Target, a DUF4327 domain-containing protein from Nostocales: MIQQVIHPMVKLQHNVQSLIESNIIKSDDKIWKIALLYGDEWQYWKQELLDFGFSTQDPIGDLLAVETWDDE

Starting antibody Fv: VH: QVQLVQSGAEVKKPGSSVKVSCKASGGTISDLAISWVRQAPGQGLEWMGWILANNGRTNYAQKFQGRVIITADESSNTAYMELNSLKSEDTAVYYCAKLPTKRAGPRYYPTGKYYDIWGQGTMVTVSS VL: DIVLTQTPLSLPVSLGDQASISCRSSQSLLDRYGYTYFHWYLQKPGQSPKLLIYKVSNRYSGVPDRFSGSGSGTDFTLKISRVEAEDLGVYFCSQTYPLSPGTFGAGTKLELK

Modelled complex:
Amino acid sequence: MIQQVIHPMVKLQHNVQSLIESNIIKSDDKIWKIALLYGDEWQYWKQELLDFGFSTQDPIGDLLAVETWDDE
Amino acid sequence: QVQLVQSGAEVKKPGSSVKVSCKASGGTISDLAISWVRQAPGQGLEWMGWILANNGRTNYAQKFQGRVIITADESSNTAYMELNSLKSEDTAVYYCAKLPTKRAGPRYYPTGKYYDIWGQGTMVTVSS
Amino acid sequence: DIVLTQTPLSLPVSLGDQASISCRSSQSLLDRYGYTYFHWYLQKPGQSPKLLIYKVSNRYSGVPDRFSGSGSGTDFTLKISRVEAEDLGVYFCSQTYPLSPGTFGAGTKLELK
Repeated sequence: MIQQVIHPMVKLQHNVQSLIESNIIKSDDKIWKIALLYGDEWQYWKQELLDFGFSTQDPIGDLLAVETWDDE
Repeated sequence: QVQLVQSGAEVKKPGSSVKVSCKASGGTISDLAISWVRQAPGQGLEWMGWILANNGRTNYAQKFQGRVIITADESSNTAYMELNSLKSEDTAVYYCAKLPTKRAGPRYYPTGKYYDIWGQGTMVTVSS
Repeated sequence: DIVLTQTPLSLPVSLGDQASISCRSSQSLLDRYGYTYFHWYLQKPGQSPKLLIYKVSNRYSGVPDRFSGSGSGTDFTLKISRVEAEDLGVYFCSQTYPLSPGTFGAGTKLELK
């Protein structure tokens, strides 16, 4: 049986990459800049970012540089 | 494989502080995310906080905010957990444990939220 | 806080028995992308806890395939197909859902009859 689940940070990375491609944000913007796009869900994603080692003051490019999640 | 070796048992009086060490062996502390979990006698496990050792960033459980200080020292390859204002309820075995990490650029990042390697535990007894 | 309720708290077995341990969460541990923040640990007598299964059903390195985990957002089960002496100890479920402190179940002691 094969179960494939998307790591929550992978979904966030994909959304952020789309925003960059649409010229809404840039990779050298600070992570907090995406807060306005998440509304009520920002506290959830802020916590996930912190849990996975990011500060809201880190550049968005740092988030995008992580290629592998979980102990794979 | 990394091993985590903790300092020895301690007996403390109420109101004092304890500082438990967690030395990395077979790896470099700067590559690790170290979490601290305690287990009171006959009870379950309770998360206290963690540190990303490469940059010193910490997250503390709200229950321990203001009483716990978690640090890491690259030169000794050791993480530390200090718990202040001890009470009898703080009597427990204190464990350090690591999260899985991967390198991205110059830093290591946690990649999961589970503890894959644990130290042997440090008994801290708080009594008059 | 998210409460994890384990049943049974004590599970007497004979070697070779199948064993089943349940853990129920007070809220769903499943996010909207299918990720479930639920794990199992084994603490053998006199030892620290060790990771057994992460993310519901993934066996950690070195864990025998007689261990299997399953479950959904609130109800989780650990099964041992044939209990061996090295499997004795206390099993803890664990959750790491965001916005709540991580918590553990009270434990299930697997012991000989």

The site was largely acidic. Target Glu41, Glu48, Asp51 and Asp62 lay on helices alongside aromatic Tyr44, Trp45 and Phe52, while loops supplied His7, Asp58 and a tail ending in Trp69, Asp70, Asp71 and Glu72. Heavy CDR-H3 reached from target Glu48 to the tail, and the light chain covered the region around target Pro8 and Tyr44. Numbering is sequential along each chain, not by an antibody scheme. All structures and binding effects here were computed, not measured.

The first candidate was heavy T111S, and the short version was likely no change in binding. In CDR-H3, Thr111 had packed on target Trp69 and hydrogen bonded to the backbone of target Asp70. Serine kept only a backbone hydrogen bond to target His7, and the light chain lost its hold on target Asp70. Those losses carried no evident cost, and the starting design stayed.

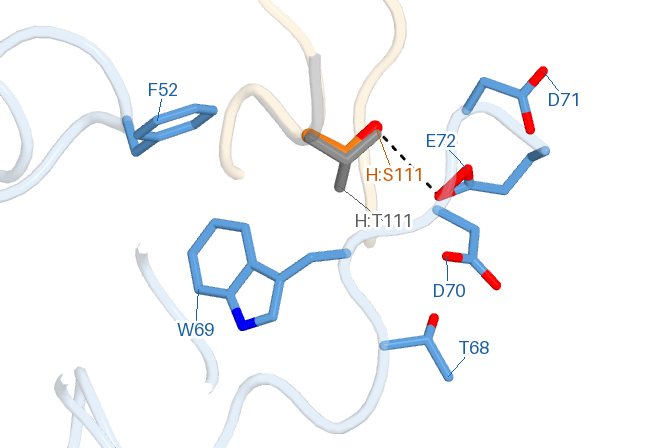
Heavy T111S near target Trp69 and Asp70, with the old side chain gray, the new one orange and target residues blue. The close-ups each come from a single predicted structure, whose polar contacts are dashed; some don't hold up in repeat predictions, and the text doesn't count them.

For heavy K113N, binding probably deteriorated sharply. This CDR-H3 lysine had formed salt bridges with target Glu48 and Asp51 and lain against target Phe52. With asparagine, the complex could not be modelled reliably. A short, neutral side chain presumably could not replace either the reach or the charge.

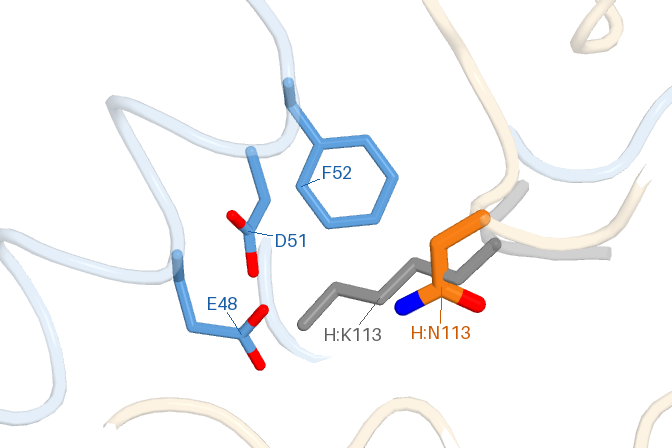
Heavy K113N with target Glu48, Asp51 and Phe52.

Heavy T111K/Y114W with light L99M likely made the antibody neither tighter nor looser. Heavy Lys111 still rested on target Trp69 but lost the bonds to Asp70, heavy Trp114 only grazed the tail, as tyrosine had, and light Met99 in CDR-L3 kept target Gln43 and Tyr44 but dropped Gln47. Light Lys55 switched its salt bridge from target Asp70 to Asp71. Gains and losses may have cancelled, and none of these substitutions was kept.

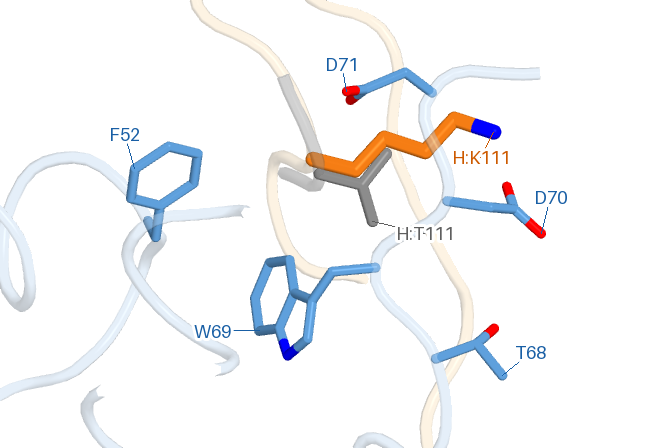
Heavy T111K with target Phe52 and Thr68 through Asp71.

What heavy P110K did to predicted binding was strengthen it. Proline had simply packed on target Phe52. Lysine kept that contact, added packing on target Asp51 and hydrogen bonded to the backbones of both. Next door, heavy Tyr109 gained hydrogen bonds to target Asp58 and Asp62. Unlike proline, lysine has a backbone NH to donate, and its charge suits an acidic surface, so either could have helped. This became the best design so far.

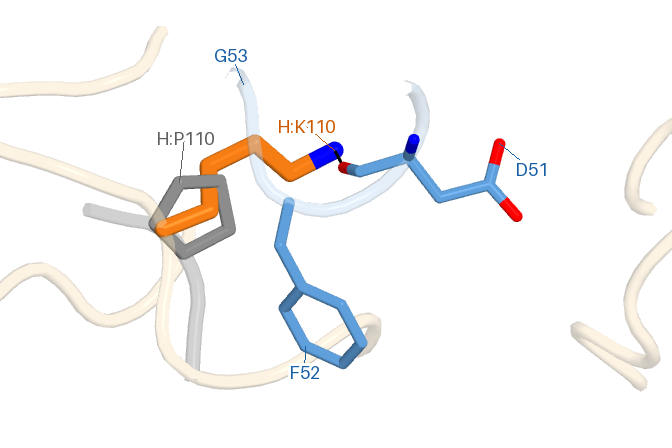
Heavy P110K with target Asp51, Phe52 and Gly53.

Heavy G112Y came down to likely much worse binding. The CDR-H3 glycine had only brushed target Phe52 and Asp70, yet tyrosine left no dependable model of the complex. The ring may have had no room, or the loop may have needed a backbone shape that glycine adopts most easily.

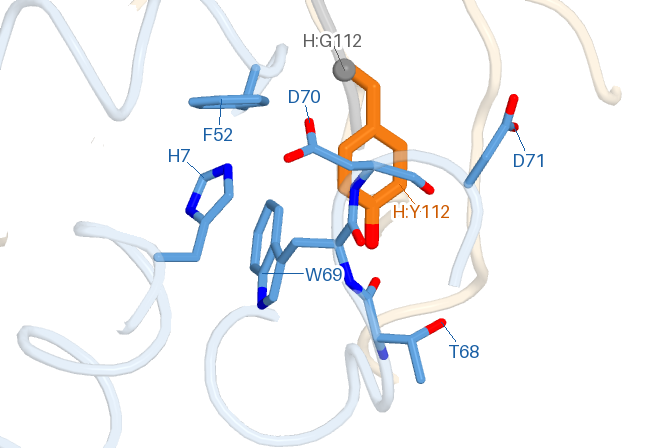
Heavy G112Y laid onto the earlier design's pose, near target His7, Phe52 and Asp70.

With heavy L52Y, binding probably fell off steeply. Both leucine and tyrosine at this CDR-H2 position packed on target Gly53, so the larger ring bought nothing new. Meanwhile, heavy Arg57 lost its salt bridge to target Asp58, though it gained a backbone contact at Leu50, and light Tyr37 lost its hydrogen bond to target Glu48. The extra bulk may have nudged the interface out of register.

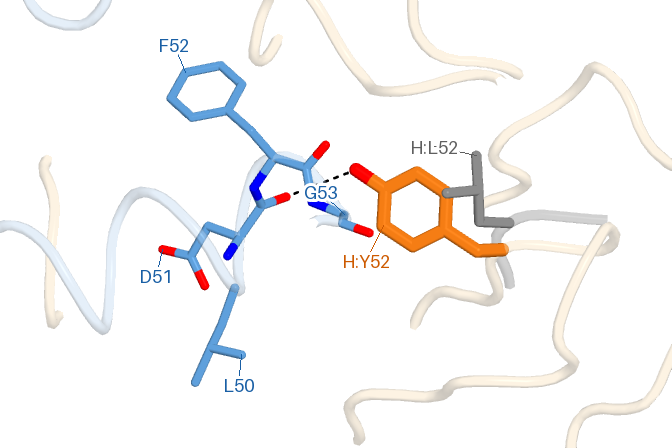
Heavy L52Y with target Leu50 through Gly53.

Heavy Y109N/T111S/Y114V likely made a far looser binder. Heavy Tyr109 had covered target Gly53 and Phe54 while hydrogen bonding to Asp58 and Asp62, and heavy Tyr114 had packed on target Asp70 and bonded to the backbone of Asp71. No trustworthy pose emerged for the variant. Since T111S alone had been neutral earlier, losing one or both tyrosines was the likelier cause.

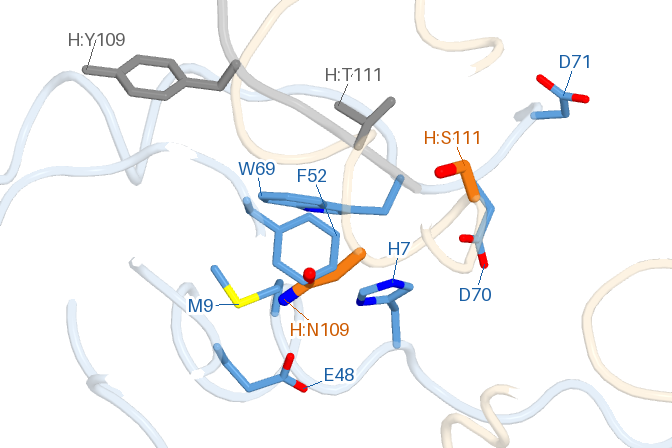
Heavy Y109N/T111S laid onto the earlier design's pose, with target residues including Phe52, Trp69 and Asp70.

Heavy T111S alone, now alongside Lys110, left predicted binding as it was. Serine preserved both the packing on target Trp69 and the backbone-to-backbone hydrogen bond with Asp70, suggesting that threonine's methyl group mattered little. Heavy Lys102 and Ala104 picked up contacts with target Val66 and Asp62, respectively, without a clear benefit. The substitution was not kept at this stage.

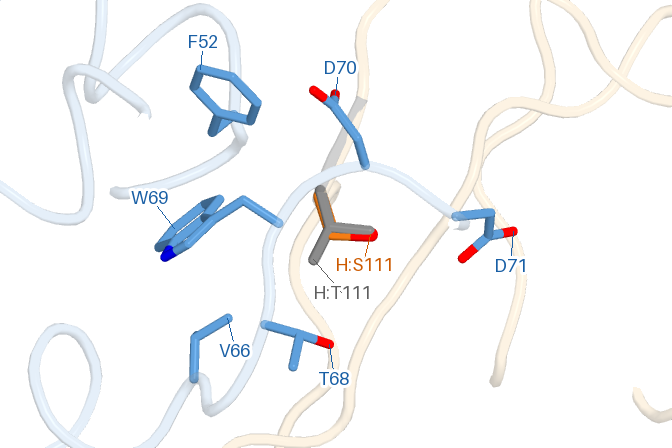
Heavy T111S with target Phe52, Val66 and Thr68 through Asp71.

The short version for heavy P106K was likely no change. This CDR-H3 proline had sat at the fringe of target Asp62, and lysine found no lasting partner. Adding positive charge near an acidic target was apparently not enough, so proline stayed.

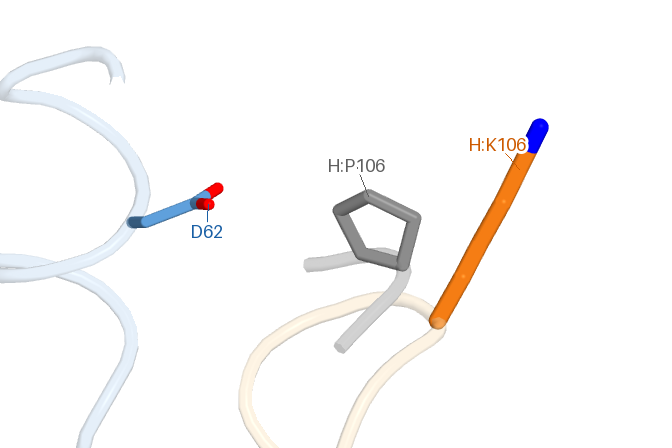
Heavy P106K with target Asp62.

For heavy D31S/T111S with light D31S, binding probably improved. Light Asp31 in CDR-L1 had hydrogen bonded to target Tyr44 but sat close to the like-charged Glu48. Serine gave up the bond and removed that repulsion, and light Tyr33 gained a hydrogen bond to target Glu41. Heavy position 31 in CDR-H1 had no stable contact before or after, and heavy Ser111 behaved as it had alone. Shedding negative charge was a plausible explanation, but neither aspartate substitution was tested separately. All three went into the best design so far.

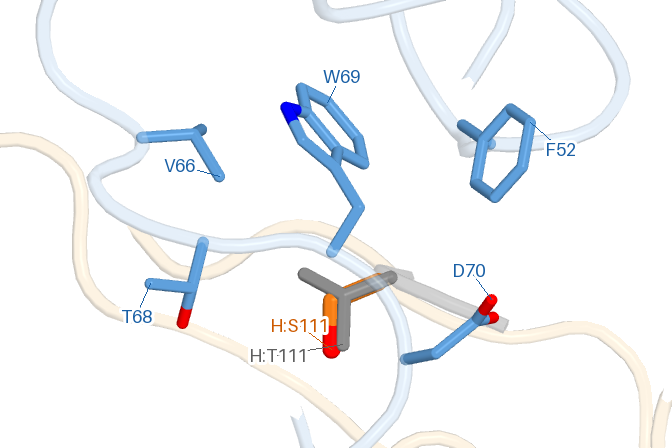
Heavy T111S with target Val66, Thr68, Trp69 and Asp70.

Heavy R57K/S111T with light P98R likely loosened binding a great deal. In CDR-H2, heavy Arg57 had bonded to the backbone of target Gly53, packed on Ser55 and paired with Asp58, whereas lysine bonded only to the backbone of Phe54. In CDR-L3, light Pro98 had packed on target Glu48, but arginine moved to Gln47 and made no salt bridge. Heavy position 111 kept its contacts, so suspicion fell on the other two substitutions, which could not be separated.

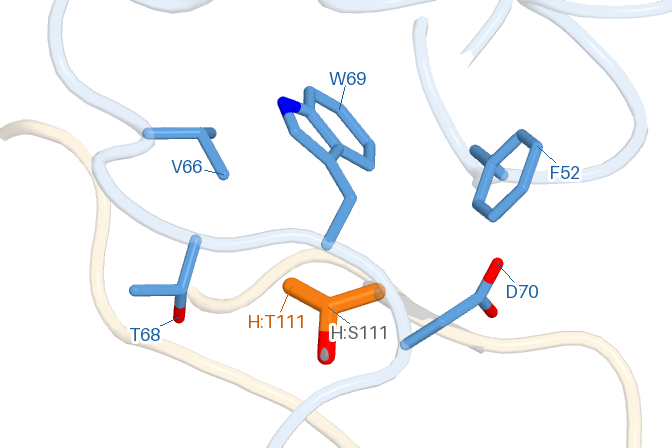
Heavy S111T with target Phe52, Val66 and Thr68 through Asp70.

The predicted effect of light Y35I was to weaken binding. Isoleucine preserved this CDR-L1 residue's packing on target Val5, His7 and Pro8, but could not make tyrosine's hydrogen bond to target Asp70. That suggested the position needed a polar tip as well as a nonpolar surface.

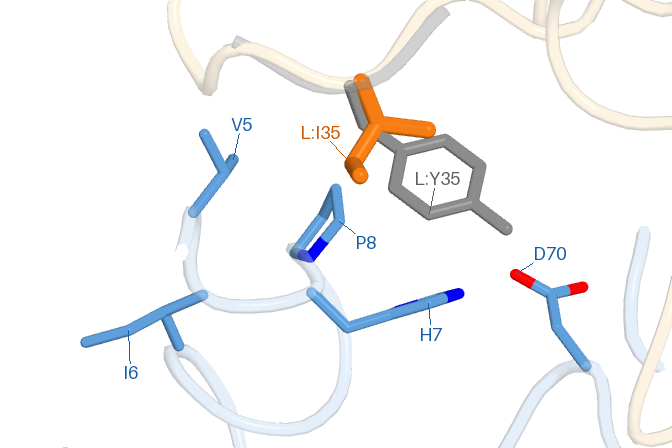
Light Y35I with target Val5 through Pro8 and Asp70.

Light Y60F amounted to likely no change. The CDR-L2 tyrosine had no consistent target contact, and phenylalanine came to rest against target Glu72. A nonpolar ring touching the acidic end of the chain presumably offered little, and tyrosine was retained.

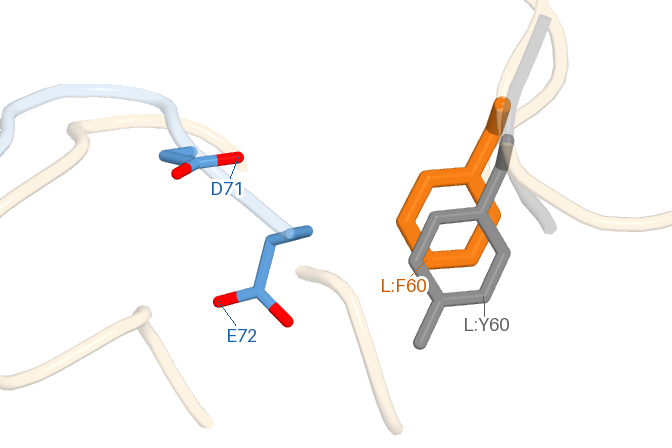
Light Y60F with target Asp71 and Glu72.

For heavy A104Y, binding probably deteriorated greatly. Alanine in CDR-H3 had packed on helical target Asp62 and Ala65. Tyrosine kept both and added target Val66, and more packing appeared elsewhere, so the contacts did not explain the result. A large ring may have been hard to accommodate so close to the helix.

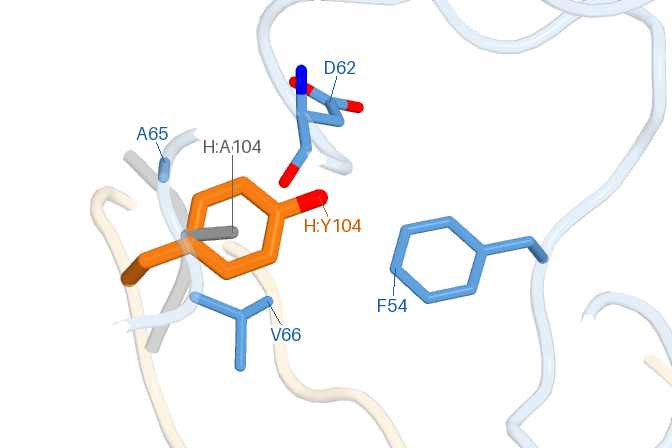
Heavy A104Y with target Phe54, Asp62, Ala65 and Val66.

Heavy K102N likely produced a much looser binder. This CDR-H3 lysine had packed on target Val66 and hydrogen bonded to Thr68. Asparagine still bonded to target Thr68, including its backbone, but lost Val66. Hydrogen bonding alone seemed insufficient, and lysine's long aliphatic stem or its charge near the acidic tail may have been what counted.

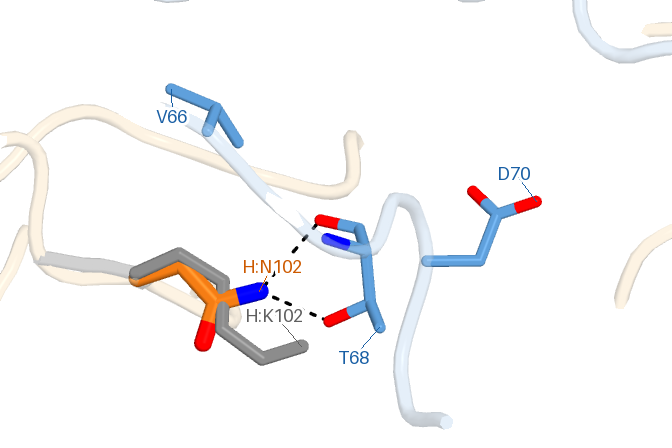
Heavy K102N with target Val66, Thr68 and Asp70.

What heavy K110P did to predicted binding was weaken it. The restored proline still packed on target Phe52, but the hydrogen bonds to the backbones of target Asp51 and Phe52 disappeared, as did heavy Leu52's contact with target Gly53. This mirrored the earlier gain and supported keeping lysine.

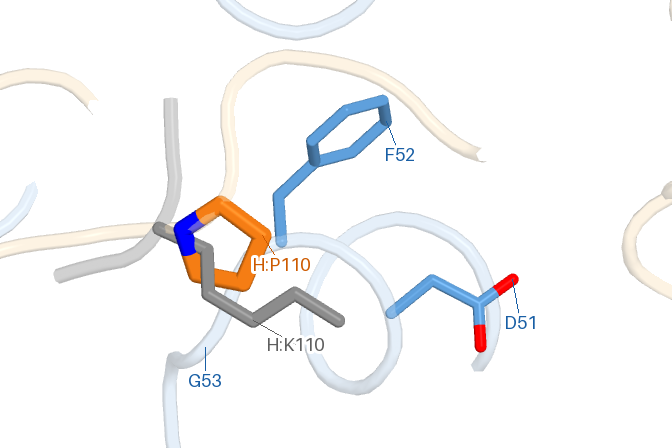
Heavy K110P with target Asp51, Phe52 and Gly53.

In short, light Y60V likely changed nothing. Neither tyrosine nor valine held a steady contact with the target. Together with the phenylalanine result, this suggested a tolerant position at the edge of the interface, and it was left alone.

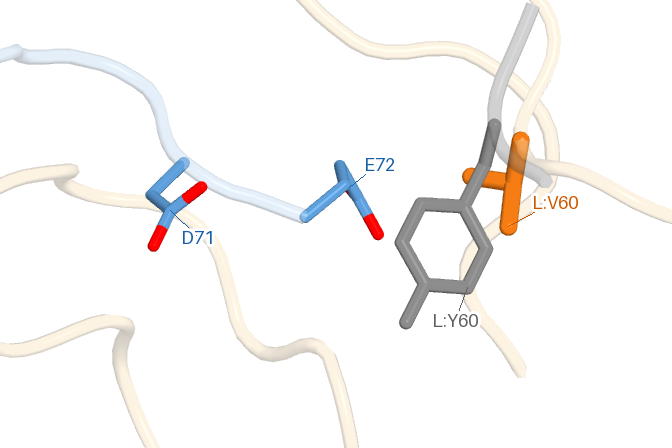
Light Y60V with target Asp71 and Glu72.

With light Y97Q, binding probably improved. At this CDR-L3 position, both tyrosine and glutamine only skimmed target Asp51, so no direct contact explained the gain. Elsewhere, light Pro98 regained packing on target Tyr44, light Tyr37 on target Glu48 and heavy Lys110 on target Asp51. Removing the ring may have let the loops settle more closely, and the substitution was kept.

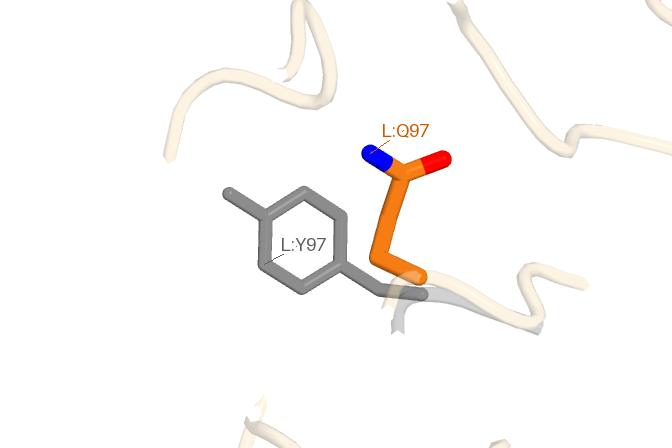
Light Y97Q, with no target residue close enough to be drawn.

That candidate was the best overall. It carried heavy D31S/P110K/T111S and light D31S/Y97Q, had a confidently modelled interface, and was predicted to bind far better than the starting antibody.

Final design: VH: QVQLVQSGAEVKKPGSSVKVSCKASGGTISSLAISWVRQAPGQGLEWMGWILANNGRTNYAQKFQGRVIITADESSNTAYMELNSLKSEDTAVYYCAKLPTKRAGPRYYKSGKYYDIWGQGTMVTVSS VL: DIVLTQTPLSLPVSLGDQASISCRSSQSLLSRYGYTYFHWYLQKPGQSPKLLIYKVSNRYSGVPDRFSGSGSGTDFTLKISRVEAEDLGVYFCSQTQPLSPGTFGAGTKLELK

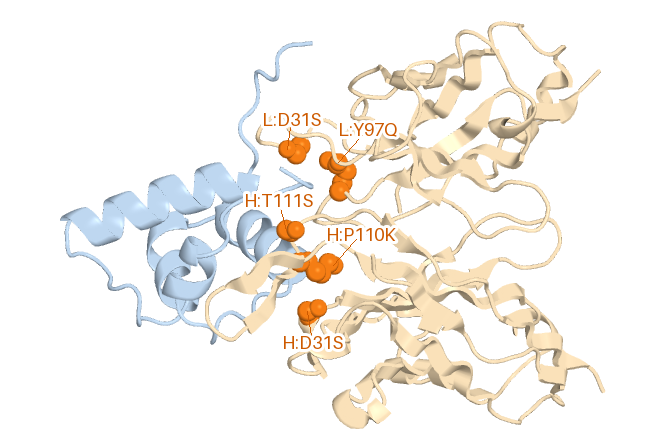
The whole final complex, with the target pale blue, the antibody pale orange and side chains that differ from the start as orange spheres.

For this target, the predictions favored long, basic side chains placed where they had specific partners: heavy Lys113 at target Glu48 and Asp51, heavy Lys110 at the backbone of target Asp51 and Phe52, and heavy Lys102 at target Val66 and Thr68. Heavy Arg57 and Arg107 paired with target Asp58 and Asp62, though neither was tested alone. Tyrosines that both packed and hydrogen bonded also suited the site, most clearly light Tyr35 between target His7 and Asp70, and probably heavy Tyr109 and Tyr114. Light Tyr33, Tyr37, Pro98 and Leu99 covered the helix around target Tyr44 and Glu48, with glutamine preferred to tyrosine at light 97.

The predictions argued against bulky rings in place of heavy Leu52, Ala104 or Gly112, against swapping heavy Lys102 or Lys113 for a short neutral residue, and against proline at heavy 110. More tentatively, they disfavored an acidic side chain facing target Glu48. Heavy 106 and 111 and light 60 tolerated the substitutions tried, but offered no predicted gain on their own.